Antibody variants against a bacterial glutaredoxin

The starting design is an antibody Fv, a pair of heavy and light variable domains, with no reliably predicted position on its target, a bacterial glutaredoxin. All structures and changes in binding here are computed, not measured.

Target sequence: MTVKVYSTPTCPWCDRVKKYLGELGVEFEEVDVSADRAAAMEMVRKTHQMGVPVVEIGDRFIVGYNPEAIEEALRAESLL

Starting design: VH: EVQLVQSGAEVKKPGASVKVSCKASGYTFTNYGMHWVRQAPGQGLEWIGGIILLLDEPIYRRKFQGRVTMTADTSTSTVYMELSSLRSEDTAVYYCAREYLGSLSYWGQGTLVTVSS VL: DVQVTQSPSSLSASVGDRVTITCRSSQSPDDSSDEIRISWYLHKPGKAPQLLIYEISKRASGVPDRFSGSGSGTDFTLTISSLQPEDFATYYCMQNYDFLLTFGQGTKVEIK

Numbering runs sequentially along each chain, and binder residues are labelled heavy or light. Each design is built from and compared with the reference, the best design so far.

The first design changes heavy leucine 54 to isoleucine in CDR-H2, where the original contacts are unknown. With this mutation in place, the binder is predicted to roughly match the reference. Its placement stays uncertain, and the mutation is not kept.

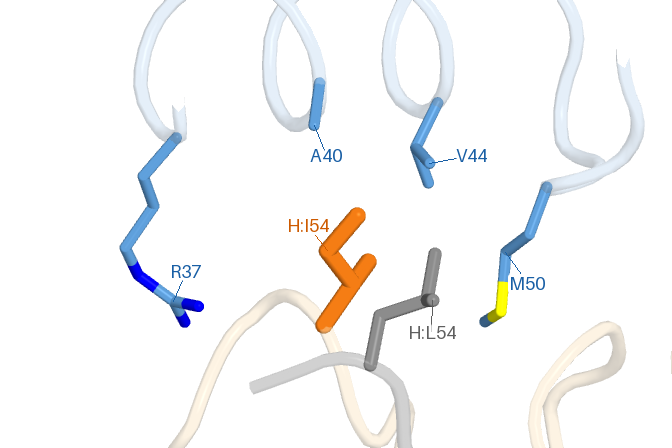
Heavy leucine 54 (gray) to isoleucine (orange), with target Arg37, Ala40, Val44 and Met50 (blue) and the old binder overlaid on the new pose. Only one of the repeated predictions is pictured each time, with dashes for its possible hydrogen bonds; a bond that most other predictions lack is treated as absent in the text.

Next, heavy glycine 33 to tyrosine in CDR-H1 is paired with heavy isoleucine 52 to leucine in CDR-H2. Following these mutations, the binder is expected to bind less tightly. No dependable structure explains why, and both are dropped.

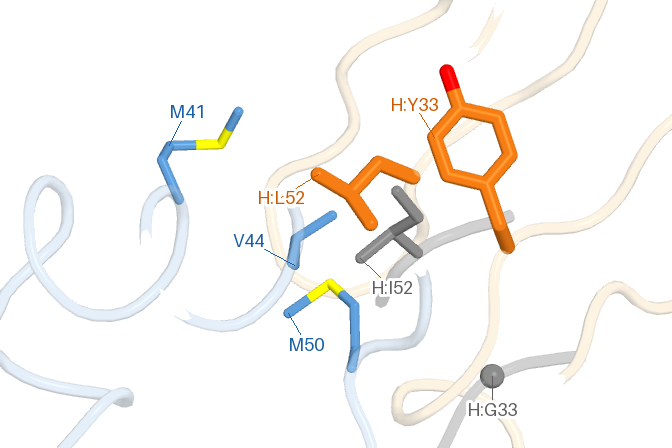
Heavy glycine 33 to tyrosine and isoleucine 52 to leucine, with target Met41, Val44 and Met50.

Heavy glycine 50 to histidine adds a ring to CDR-H2. Predicted affinity turns out lower. There may be too little room, but the placement is too uncertain to tell.

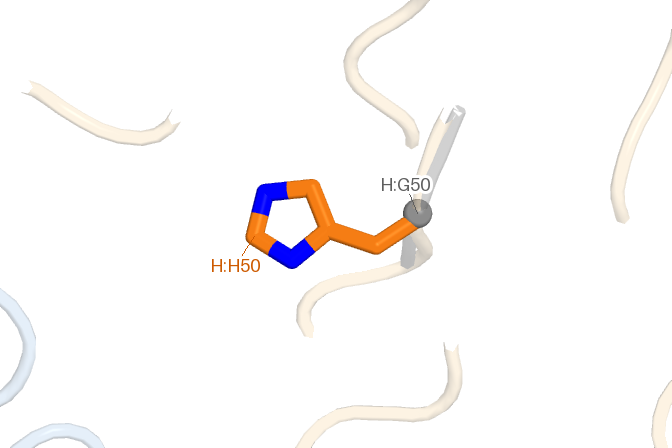
Heavy glycine 50 to histidine, with the old binder overlaid on the new pose and no target residue near enough to draw.

Heavy leucine 54 to isoleucine returns, now with light leucine 101 to tyrosine in CDR-L3. The predicted outcome is a binder likely tighter than the reference, and both mutations carry forward. The complex is now well defined: heavy Ile54 rests against target Val33, Ser34 and Val52, while light Tyr101 grazes target His48, Gln49 and Met50. Since the isoleucine alone changes little, the tyrosine appears to matter, by itself or in combination, though its faint contacts do not explain how.

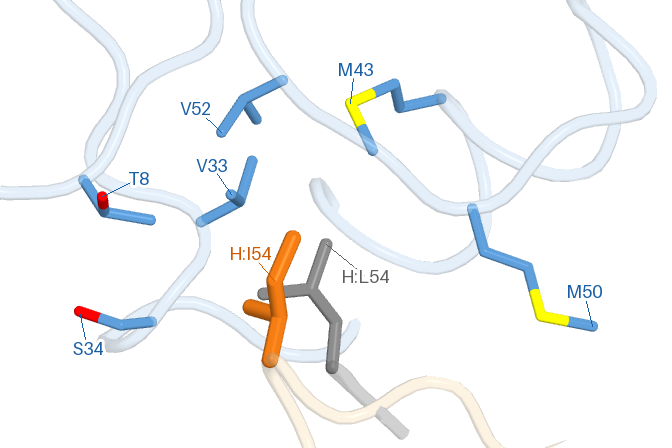
Heavy leucine 54 to isoleucine, with target Thr8, Val33, Ser34 and Val52.

Another design combines heavy asparagine 31 to glutamate with light tyrosine 97 to threonine. The asparagine, in CDR-H1, hydrogen-bonds to target Thr8 and the Thr10 backbone, touches Cys11 and Val52, and shares a backbone hydrogen bond with Val52. The tyrosine, in CDR-L3, lies against target His48. With both mutations in place, the binder is predicted to underperform the reference. Its placement becomes unclear, and either mutation could be responsible.

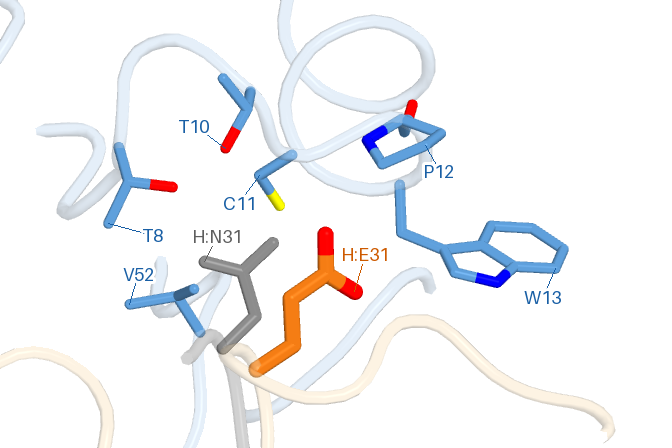
Heavy asparagine 31 to glutamate, with target Thr8, Thr10, Cys11 and Val52.

Heavy glutamate 57 to aspartate shortens a CDR-H2 side chain that forms a salt bridge with target Arg37. Following this mutation, the binder is expected to hold the target less tightly. No reliable pose emerges. Because the charge is preserved, glutamate's reach probably matters.

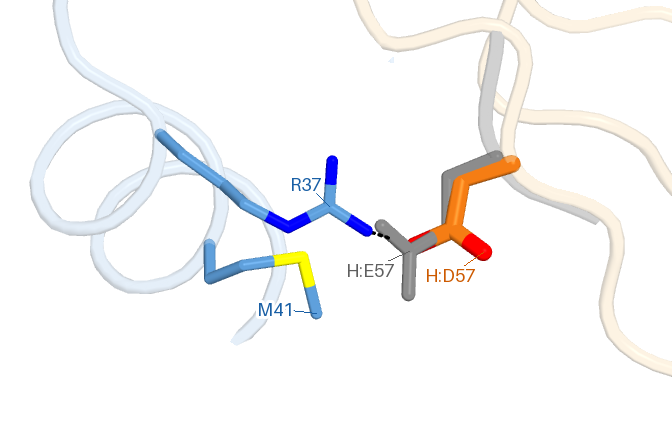
Heavy glutamate 57 to aspartate, with target Arg37 and Met41.

Heavy isoleucine 52 to methionine comes together with heavy glycine 102 to tyrosine in CDR-H3. The isoleucine contacts target Met41, Val44 and Met50, while the glycine just brushes Gln49. Computed affinity turns out essentially unchanged. The methionine keeps only target Val44 and Met50, and the tyrosine hydrogen-bonds to the Thr47 backbone and meets Thr47, Gln49 and Val63. Contacts shift elsewhere too, including a new hydrogen bond from the heavy Leu55 backbone to target Arg37. Gains and losses may cancel, and neither mutation is kept.

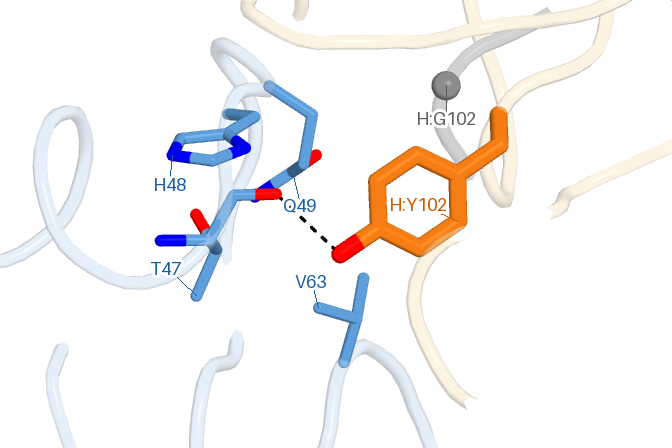
Heavy glycine 102 to tyrosine, with target Thr47, His48, Gln49 and Val63.

Heavy asparagine 31 to isoleucine replaces the amide that bonds to target Thr8 and Thr10. The prediction is a binder likely on par with the reference, which stays. The isoleucine touches target Val52 and makes a backbone hydrogen bond with Gly51, while light Asp98 gains a salt bridge to target Arg45. These may compensate for the lost bonds.

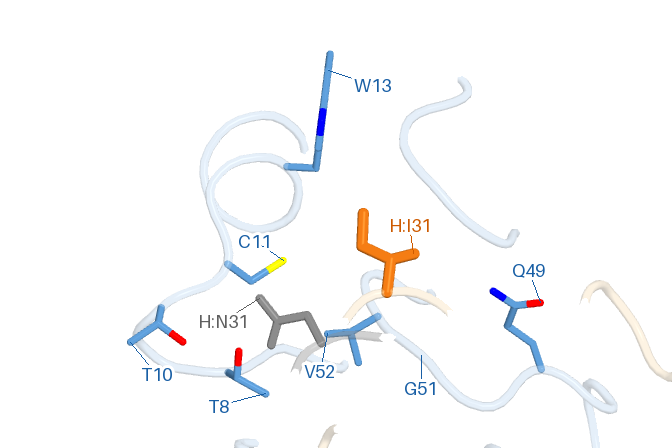
Heavy asparagine 31 to isoleucine, with target Thr8, Thr10, Gly51 and Val52.

Heavy glutamate 57 to tyrosine exchanges the partner of target Arg37 for a neutral ring. With tyrosine in place, the modelled binder underperforms the reference and has no settled position. Taken with the aspartate result, this suggests that the site needs both charge and length.

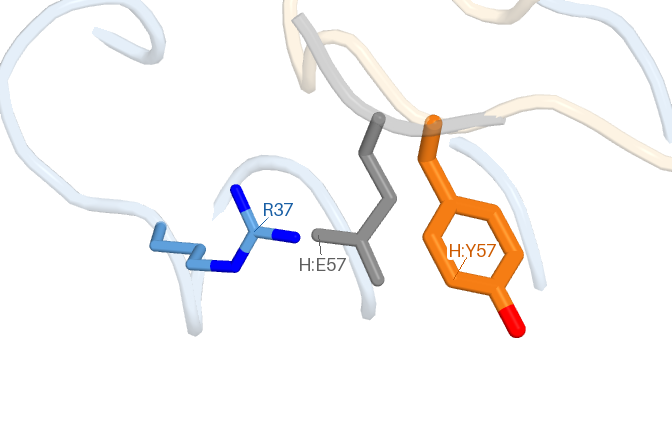
Heavy glutamate 57 to tyrosine, with target Arg37.

Heavy leucine 55 to isoleucine reshapes a CDR-H2 side chain lying against target Arg37, Ala40 and Met41. Following this mutation, the binder is expected to bind more tightly, and it becomes the reference. The isoleucine keeps those contacts, and its backbone hydrogen-bonds to target Arg37. That bond also appears in an earlier design without a net gain, so the benefit may instead come from how a side chain branched nearer the backbone fits this target helix.

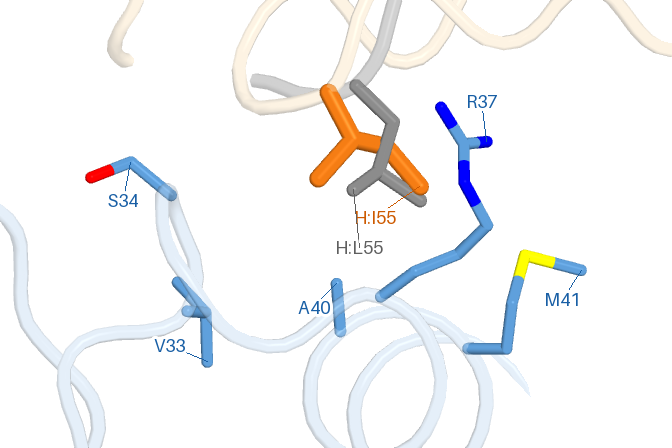
Heavy leucine 55 to isoleucine, with target Arg37, Ala40 and Met41.

Heavy isoleucine 52 to tryptophan enlarges the side chain that meets target Met41, Val44 and Met50. Predicted affinity turns out much lower. The binder can no longer be placed reliably, perhaps because the rigid double ring is too big for this hydrophobic patch.

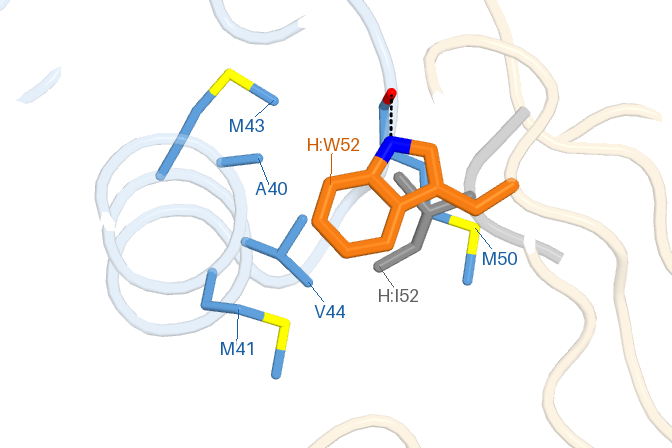
Heavy isoleucine 52 to tryptophan, with target Met41, Val44 and Met50.

Light asparagine 96 to alanine trims a CDR-L3 side chain that hydrogen-bonds to the backbone of target His48. The predicted outcome is a binder likely far tighter than the reference, and the mutation carries forward. The alanine scarcely reaches His48, but light Arg37 now meets target Gln49, and light Tyr101 settles against target Met50. A smaller residue plausibly lets its neighbors fit this target loop more closely, which can outweigh a hydrogen bond.

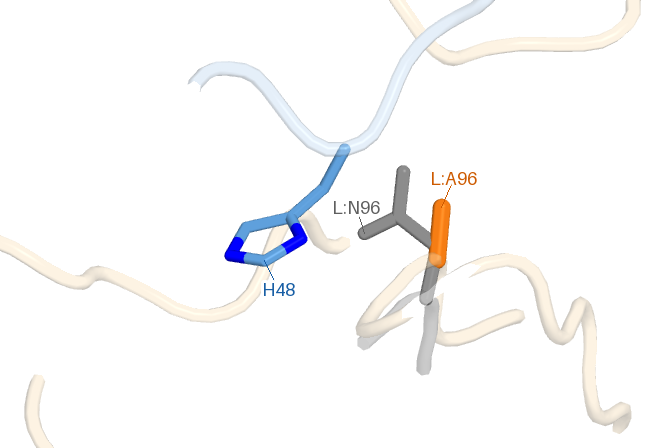
Light asparagine 96 to alanine, with target His48.

Heavy glycine 102 to leucine adds a side chain where CDR-H3 skims target Gln49. With leucine in place, the binder is predicted to fall far short of the reference. The leucine contacts target His48, but heavy Asn31 loses its bond to target Thr10, and heavy Ile54 leaves target Ser34 and Gly51. Since a design with tyrosine here holds level, leucine's shape or lack of a polar group may matter more than its size.

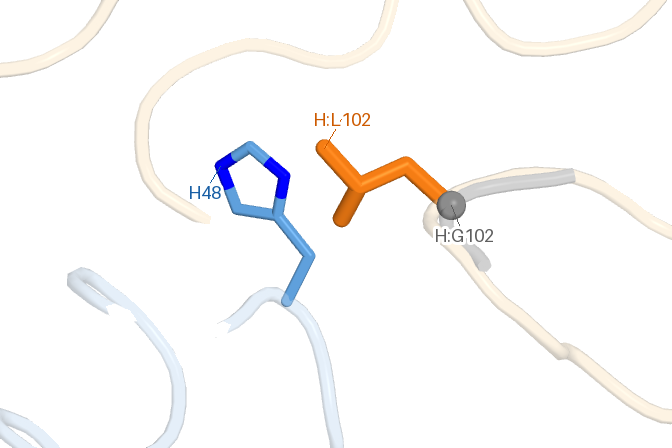
Heavy glycine 102 to leucine, with target His48 and the old binder overlaid on the new pose.

Heavy glutamate 99 to phenylalanine accompanies light phenylalanine 99 to valine. The glutamate, in CDR-H3, touches target Gln49 and Met50 and hydrogen-bonds to the Met50 backbone. The original phenylalanine, in CDR-L3, covers target Met41, Val44 and Arg45. Following these mutations, binding is expected to be much weaker. Heavy Phe99 meets target His48 and Met50 without that bond, light Val99 reaches only target Arg45, and heavy Asn31 loses its bonds to target Thr8 and Thr10. Either mutation could account for the drop.

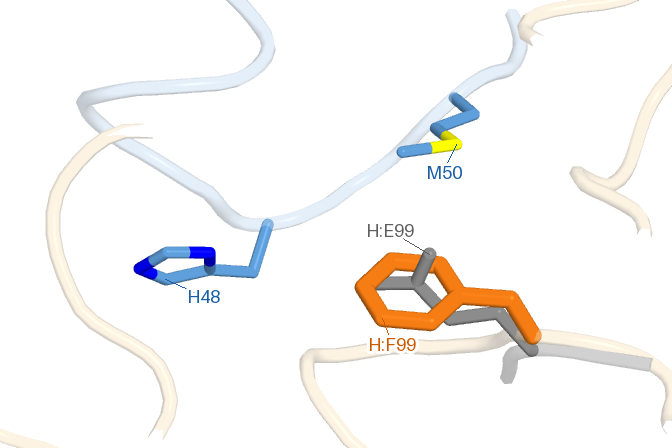
Heavy glutamate 99 to phenylalanine, with target His48 and Met50 and the old binder overlaid on the new pose.

Heavy isoleucine 51 to tryptophan alters a CDR-H2 residue in faint contact with target Met50. Computed affinity turns out far lower. The ring may distort the loop, though there is no trustworthy pose to confirm this.

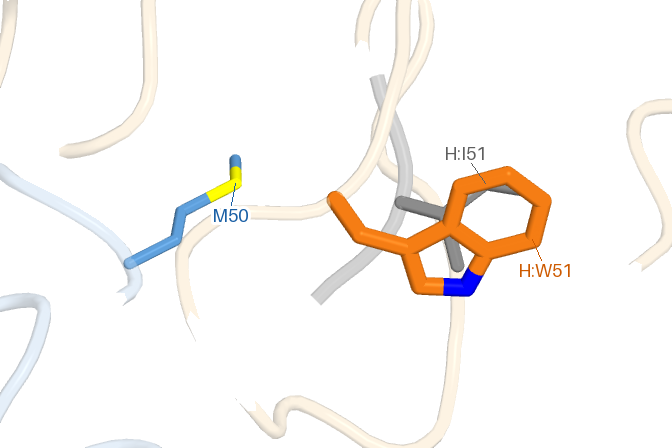
Heavy isoleucine 51 to tryptophan, with target Met50 and the variant overlaid on the earlier design's pose.

Heavy asparagine 31 to histidine revisits the position beside target Thr8, Thr10, Cys11 and Val52. The prediction is a binder likely much looser than the reference. The histidine lies against target Trp13 and Gly64 instead. Some contacts form elsewhere, but heavy Ile54, heavy Ile55 and light Arg37 each lose one, suggesting that the ring shifts the whole interface.

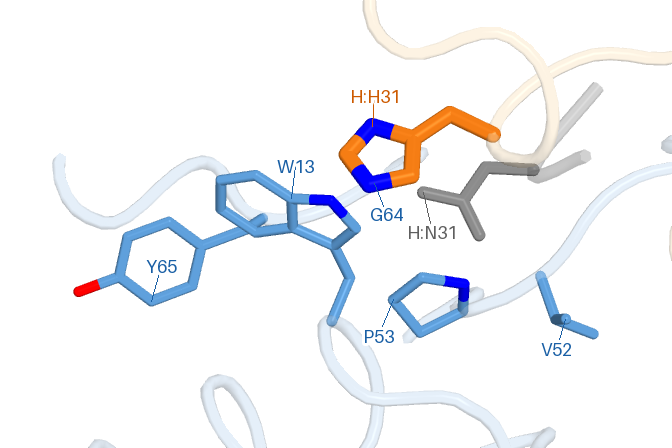
Heavy asparagine 31 to histidine, with target Trp13, Val52 and Gly64 and the old binder overlaid on the new pose.

The best design carries heavy Ile54, heavy Ile55, light Ala96 and light Tyr101. It is predicted to bind far more tightly than the start, with a well-defined interface.

Final design: VH: EVQLVQSGAEVKKPGASVKVSCKASGYTFTNYGMHWVRQAPGQGLEWIGGIILIIDEPIYRRKFQGRVTMTADTSTSTVYMELSSLRSEDTAVYYCAREYLGSLSYWGQGTLVTVSS VL: DVQVTQSPSSLSASVGDRVTITCRSSQSPDDSSDEIRISWYLHKPGKAPQLLIYEISKRASGVPDRFSGSGSGTDFTLTISSLQPEDFATYYCMQAYDFLYTFGQGTKVEIK

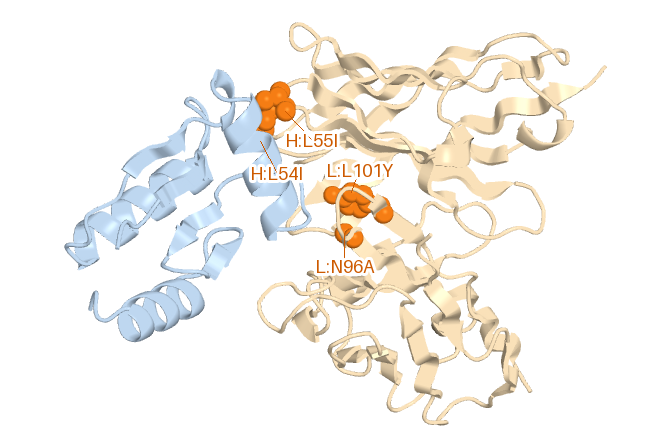
The final complex, with the target pale blue, the binder pale orange and the side chains that differ from the start as orange spheres.

The predictions favor medium-sized hydrophobic side chains at heavy 52, 54 and 55, against the target's helical surface from Val33 to Val44 and nearby Met50 and Val52. They also favor glutamate at heavy 57 for target Arg37, and asparagine at heavy 31 for target Thr8 and Thr10, though isoleucine is tolerated there. Around the target loop from His48 to Met50, the preferred combination is a small residue at light 96, tyrosines at light 97 and 101, and glutamate at heavy 99, with light Phe99 covering the adjoining helix. The predictions argue against tryptophan at heavy 51 or 52, histidine at heavy 31 or 50, leucine at heavy 102, and a shorter or uncharged residue at heavy 57.